# Designing a nanobody against an MbcA/ParS/Xre antitoxin

The starting design is a 114-residue nanobody that sits mainly on the helices of an MbcA/ParS/Xre antitoxin family protein from Marinobacter.

Target: MARQNQTAIQSVPTADDSQIHTAIPVVLNILDKWQCTEEEKRALLGQLPRSSFYRLQKTPQSVRVTVDLADRLAYLLNIHAGLRLILSDPESVYGWVRRPNDHVWFRGRSAMEIMASGRMEDLIDVFRHIDAARGGWW

Starting nanobody: DVQLQESGGGLVQAGGSLRLSCAASGSILEIYAMGWWRQAPGKEREFVARIRGLLRAKLADSVKGRFTISIDSAENTLALQMNRLKPEDTAVYYCFAKDGGEYWGQGTQVTVSS

Predicted complex (target, then binder):
Amino acid sequence: MARQNQTAIQSVPTADDSQIHTAIPVVLNILDKWQCTEEEKRALLGQLPRSSFYRLQKTPQSVRVTVDLADRLAYLLNIHAGLRLILSDPESVYGWVRRPNDHVWFRGRSAMEIMASGRMEDLIDVFRHIDAARGGWW
Amino acid sequence: DVQLQESGGGLVQAGGSLRLSCAASGSILEIYAMGWWRQAPGKEREFVARIRGLLRAKLADSVKGRFTISIDSAENTLALQMNRLKPEDTAVYYCFAKDGGEYWGQGTQVTVSS
Repeated sequence: MARQNQTAIQSVPTADDSQIHTAIPVVLNILDKWQCTEEEKRALLGQLPRSSFYRLQKTPQSVRVTVDLADRLAYLLNIHAGLRLILSDPESVYGWVRRPNDHVWFRGRSAMEIMASGRMEDLIDVFRHIDAARGGWW
Repeated sequence: DVQLQESGGGLVQAGGSLRLSCAASGSILEIYAMGWWRQAPGKEREFVARIRGLLRAKLADSVKGRFTISIDSAENTLALQMNRLKPEDTAVYYCFAKDGGEYWGQGTQVTVSS
């Protein structure tokens, strides 16, 4: 069995807010293509109040970068990137998070149903499931 | 397919610095992983550093503390900052991406004179 990354996935240090601010519109576009509702987007980003979410959409450069926000953006990007690695067509890449999943861990739920809890643990668990499927030494 | 183009190589004296850049086609934040490998004359290609999105980078032990890998999402480039260069760092440096497949740049020569 290919070695799965048990030790390497950690958040980016908070040294460069500019990089996080640039990532916000990229992640929001991914969430749009996942067909997320506003409520789902807010949950994924840390149970954001509506006013905070509005600022994140309209003026991402004005958003205060917390460790929690930076981590969530990183995991969301890497969930998407992992799906691009293991799935060959765009419809599957963007549709996967909404499809019911028969895997024993998902128990018929979709990844979106799990991640919509807003808990960081659930976001990380979905990421780990995708990351395990990639195989190899990366 | 991801197209990669390195730049920034050259000749530098030991103790000096160089910054390599790698331009990527498509959004660099959406590529699964990017990194740098190098190949010295007569040696096999070896890992230098990799990064995944906004996650913490991994570096080879031989370059830790001297090299830094980063993504510039505004310019859509991968960078390798190389400090305190040694003659042993002399090699062709290749940008690498993993995204559906494995993609390599053409390489850029780094020569560190004593």

Numbering runs sequentially along each chain, without an antibody scheme. All structures and outcomes here are computed, and none has been tested experimentally.

In CDR1, L29 rests on target A23 and L77, E30 hydrogen-bonds to target H80, and Y32 lies against target A81, G82 and L85. In CDR2, R52 forms a salt bridge with target D131, while L54 and L55 cover target A74, L77 and N78. CDR3 meets target R84, L85, W137 and W138.

## 1. R52I

The R52I variant is predicted to bind far less strongly than the starting design, and it has no reliable modelled pose. Isoleucine cannot keep this CDR2 arginine's salt bridge to target D131. That pairing probably outweighs any repulsion from nearby target R134.

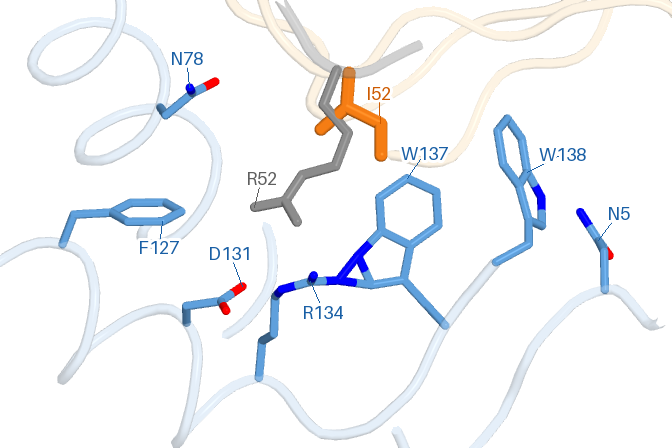
R52I near target F127, D131 and R134, with the old side chain gray, the new one orange and target residues blue. In every panel, a dashed line is a polar contact in that particular model; only those that persist from model to model count as bonds in the text.

## 2. Y32W

Swapped into the starting design, Y32W boosts predicted binding. This CDR1 position gives up hydrogen bonds to target D131 and R134, but keeps its packing and reaches target F127. The larger ring may compensate in this setting, although binder L54 slips off target L77. W32 is carried forward.

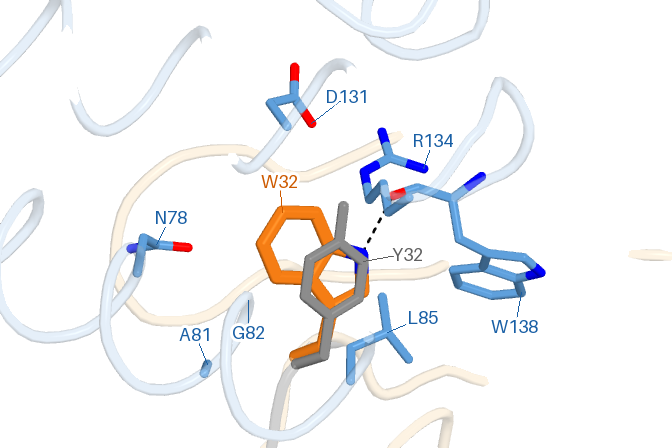
Y32W beside target A81, G82, L85 and R134.

## 3. L29I

L29I flags a possible large affinity loss, with no dependable predicted pose. The CDR1 leucine fits against target A23, V26 and L77. Isoleucine is equally hydrophobic but branches nearer the backbone, so shape seems to matter on this helical patch.

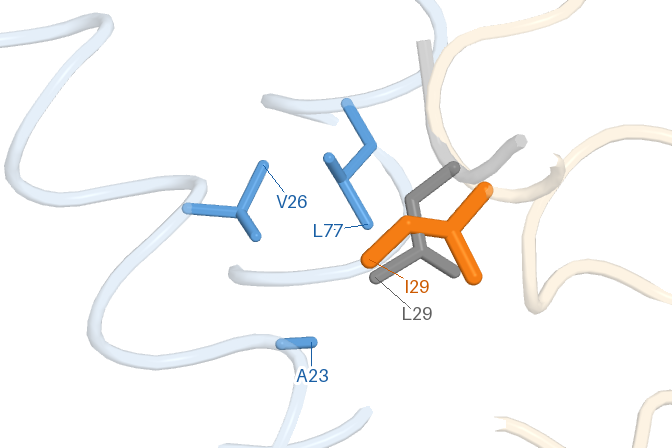
L29I beside target A23, V26 and L77.

## 4. R56I

On this prediction, R56I would make binding weaker. The CDR2 arginine only grazes target A8 and V12, and isoleucine makes no lasting contact. Such small contact changes do not really explain the loss.

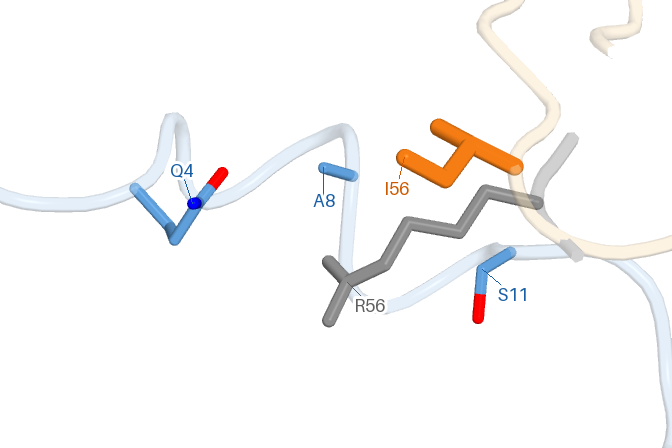
R56I near target Q4, A8 and S11.

## 5. W32D

The W32D variant is expected to bind less strongly than the best design so far. Aspartate gains a salt bridge to target R134 and still touches A81, but leaves G82, L85 and F127. Binder contacts around target Q19 also rearrange. The charge pair apparently cannot replace an aromatic ring's broad coverage.

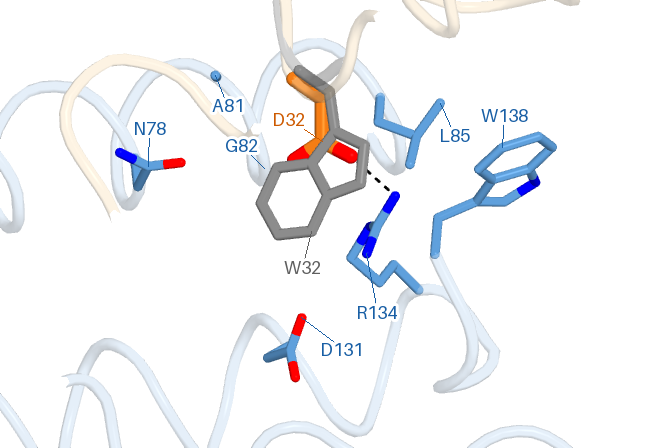
W32D beside target A81, L85 and R134.

## 6. L29G

Introducing L29G severely impairs predicted binding, and the model finds no convincing pose. Glycine removes the side chain that covers target A23, V26 and L77 and may also loosen CDR1. Leucine looks like an anchor here.

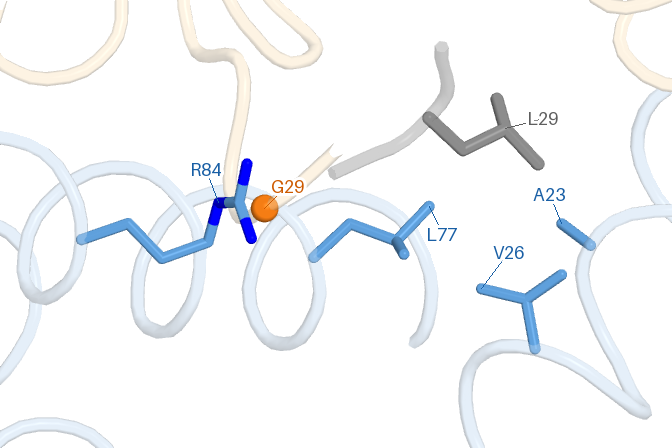
L29G laid onto the earlier design's pose, near target A23, V26 and L77.

## 7. L55M

L55M flags a predicted affinity gain. Methionine keeps this CDR2 position against target A74 and N78 and adds Y75, plausibly because its flexible, unbranched chain reaches farther. Binder L54 regains target L77, while binder F96 leaves target W138. M55 joins W32 in the best design so far.

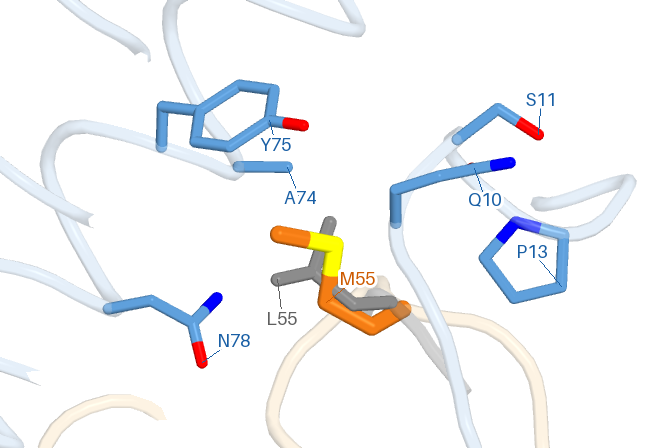
L55M beside target A74, Y75 and N78.

## 8. L54R

The prediction is that L54R would make binding much weaker, with no trustworthy pose. This CDR2 leucine lies on target A74 and L77. Arginine probably puts a long, charged side chain where a compact hydrophobic one is needed.

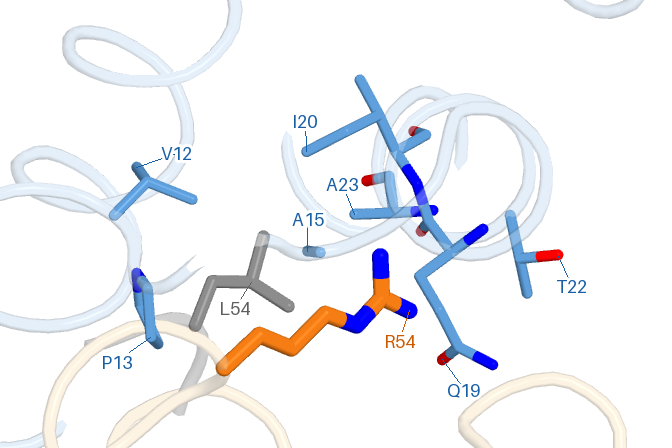
L54R laid onto the earlier design's pose, near target Q19, I20 and A23.

## 9. K58H

The K58H variant is predicted to bind about as strongly as the best design so far. The CDR2 lysine has no persistent target contact. Histidine touches target I9, but binder M55 loses target A74, so the changes may cancel. K58 stays.

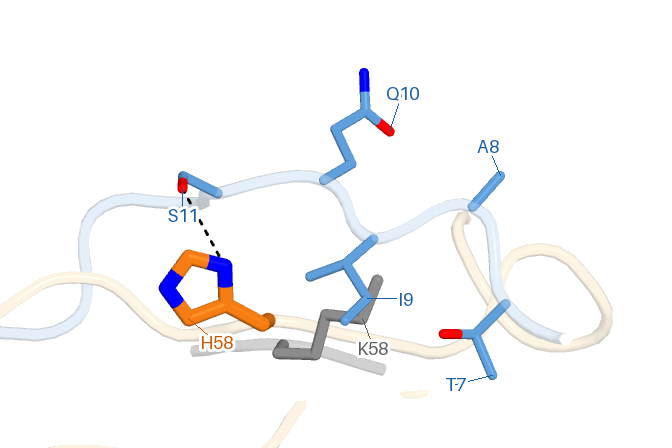
K58H near target A8, I9 and Q10.

## 10. R50I + G53S

Together, R50I + G53S boost predicted binding. In CDR2, I50 keeps the arginine's contact with target W138 and adds I9, a suitable hydrophobic partner. Where glycine made no steady contact, S53 forms a backbone-mediated hydrogen bond with target N78.

Binder R52 also gains hydrogen bonds to target S11 and N78 and picks up F127, which binder W32 loses. This variant cannot divide the credit between the substitutions. Both are carried forward.

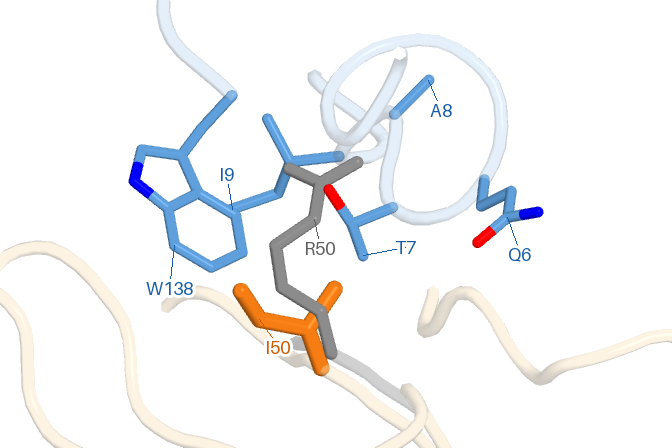
R50I near target A8, I9 and W138.

## 11. K98L

K98L looks roughly neutral for predicted affinity. This CDR3 position stays on target L85 and trades W137 for W138. Target F127 returns to binder W32 but leaves binder R52 and M55, and R52 loses its hydrogen bond to target N78. The contacts seem merely redistributed, and K98 stays.

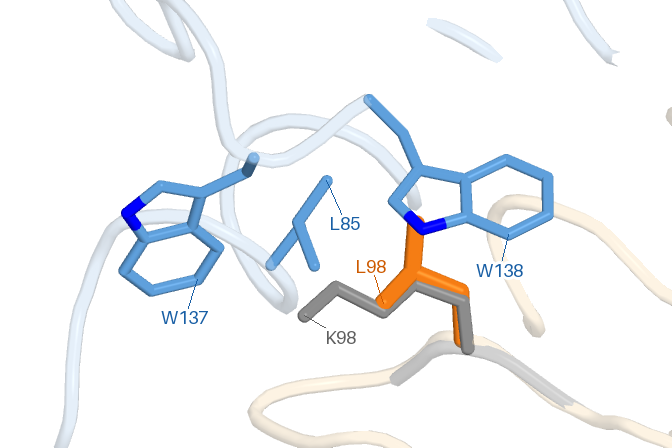
K98L beside target L85, W137 and W138.

## 12. W32Y

On this prediction, W32Y would make binding stronger. Tyrosine keeps target A81, L85, R134 and W138, trades I9 for G82, and hydrogen-bonds to R134.

This reverses variant 2, but CDR2 has since changed. With binder R52 now on target F127, tryptophan may have lost its advantage, leaving tyrosine's hydroxyl the more useful feature. Y32 is carried forward.

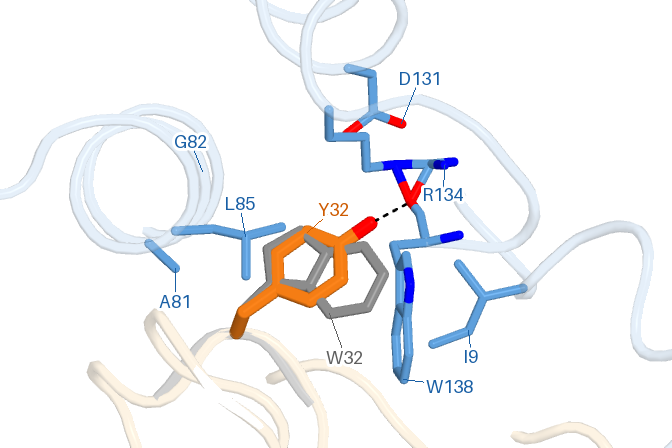
W32Y beside target G82, L85, R134 and W138.

## 13. I50R

The I50R variant is computed to bind less strongly than the best design so far. Arginine touches target W138 instead of I9, and binder S53 loses target L77. Binder Y32 gains a hydrogen bond to target D131, apparently not enough to compensate. Because S53 is retained, this comparison supports I50 in its own right, probably through its hydrophobic contact with target I9.

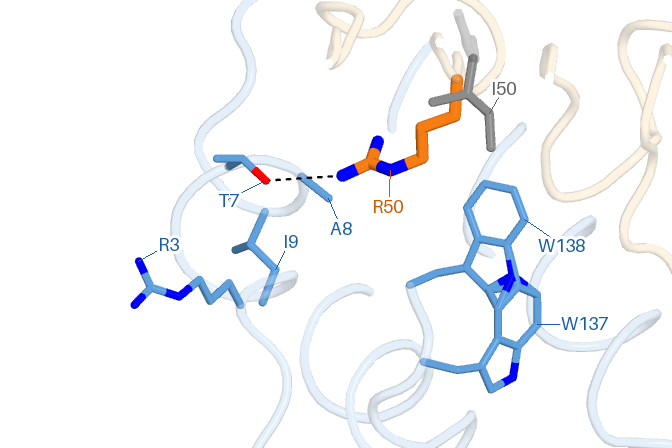
I50R near target I9, W137 and W138.

## 14. L29V

Substituting L29V impairs predicted binding. Valine still touches target L77 but no longer reaches A23 or V26. Length alone cannot be the rule, since isoleucine also fared poorly in an earlier background. Leucine's combination of reach and branching seems to suit this patch.

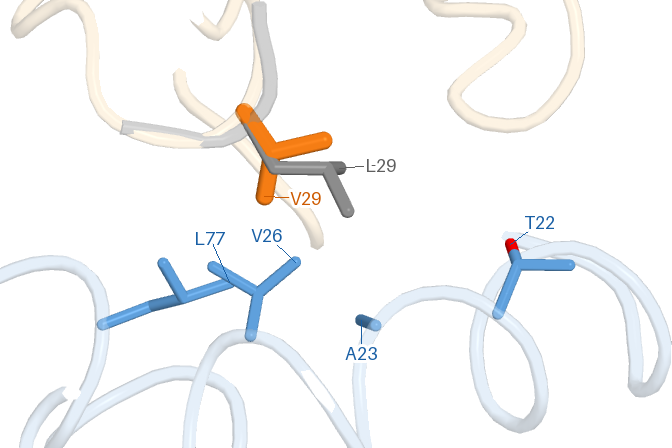
L29V beside target A23, V26 and L77.

## 15. R56L

R56L registers as roughly neutral for predicted affinity. By now, position 56 forms a backbone-to-backbone hydrogen bond with target V12, which leucine preserves. Leucine adds contacts with target Q10 and T14, while binder S53 loses target L77. The backbone may matter more than the charge here, though isoleucine was unfavorable before this bond appeared. R56 stays.

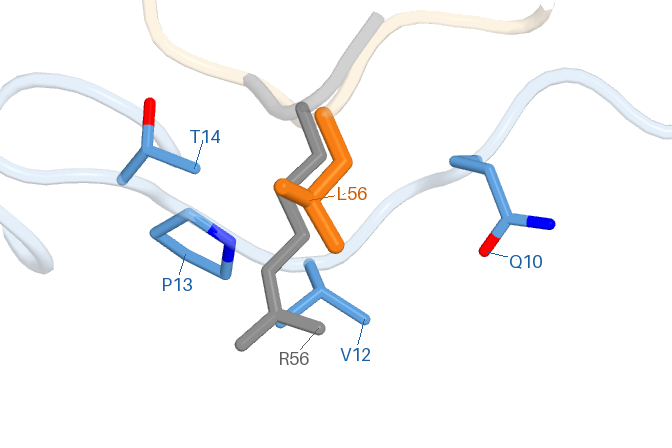
R56L beside target Q10, V12 and T14.

## 16. L54I

The model suggests L54I would make binding much weaker. Leucine now nestles among target D17, Q19, I20, A23, L73, A74 and L77, and its backbone hydrogen-bonds to that of target T14. Isoleucine keeps only A74 and L77.

Binder Y32, S53 and M55 also lose contacts, although binder R52 gains target W138. Branching next to the backbone probably prevents the same snug fit.

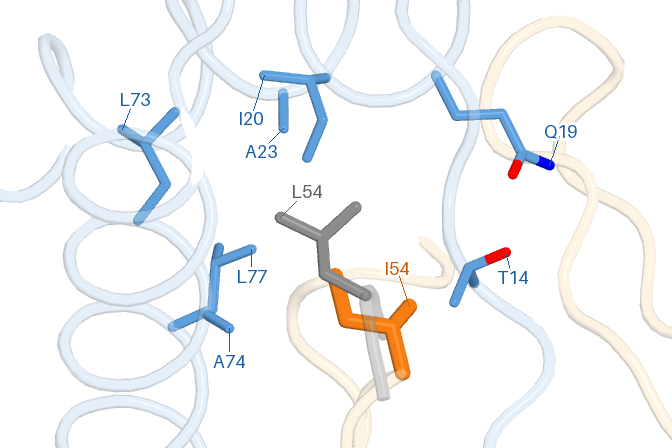
L54I among target T14, I20, A23, A74 and L77.

## What this target wants from a binder

The best design overall is variant 12, which differs from the start by R50I + G53S + L55M. It ranks far above the starting design, and its interface is predicted with confidence.

Final nanobody: DVQLQESGGGLVQAGGSLRLSCAASGSILEIYAMGWWRQAPGKEREFVAIIRSLMRAKLADSVKGRFTISIDSAENTLALQMNRLKPEDTAVYYCFAKDGGEYWGQGTQVTVSS

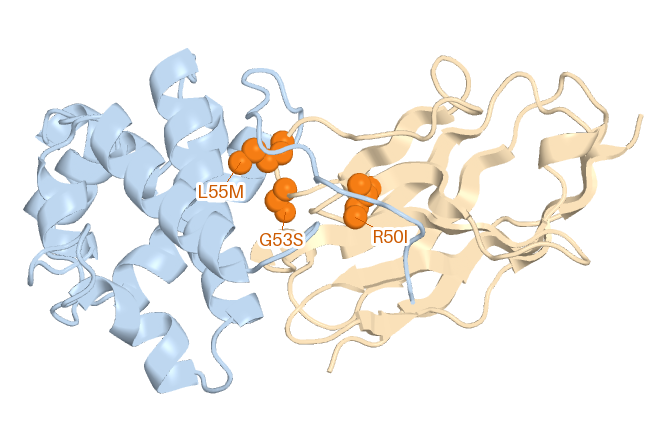
The final complex, with the target pale blue, the binder pale orange and side chains that differ from the start as orange spheres.

The predictions favor leucine at binder positions 29 and 54, covering the helical surface around target A23 and L77. They favor arginine at 52, paired with target D131, and an aromatic ring at 32 over target A81 and L85, with tyrosine preferred alongside the final CDR2.

They also favor a CDR2 that engages the target's N-terminal loop, with isoleucine at 50 against I9 and flexible methionine at 55 between that loop and the helix carrying A74 and Y75. Binder S53 bonds to target N78, but was never tested alone. Binder E30 and D99 form salt bridges with target R84 and were never varied.

The predictions disfavor shrinking or β-branching position 29, β-branching or arginine at 54, losing the arginine at 52, and aspartate at 32. L56, H58 and L98 are tolerated without a predicted gain, so an added contact is not by itself an improvement.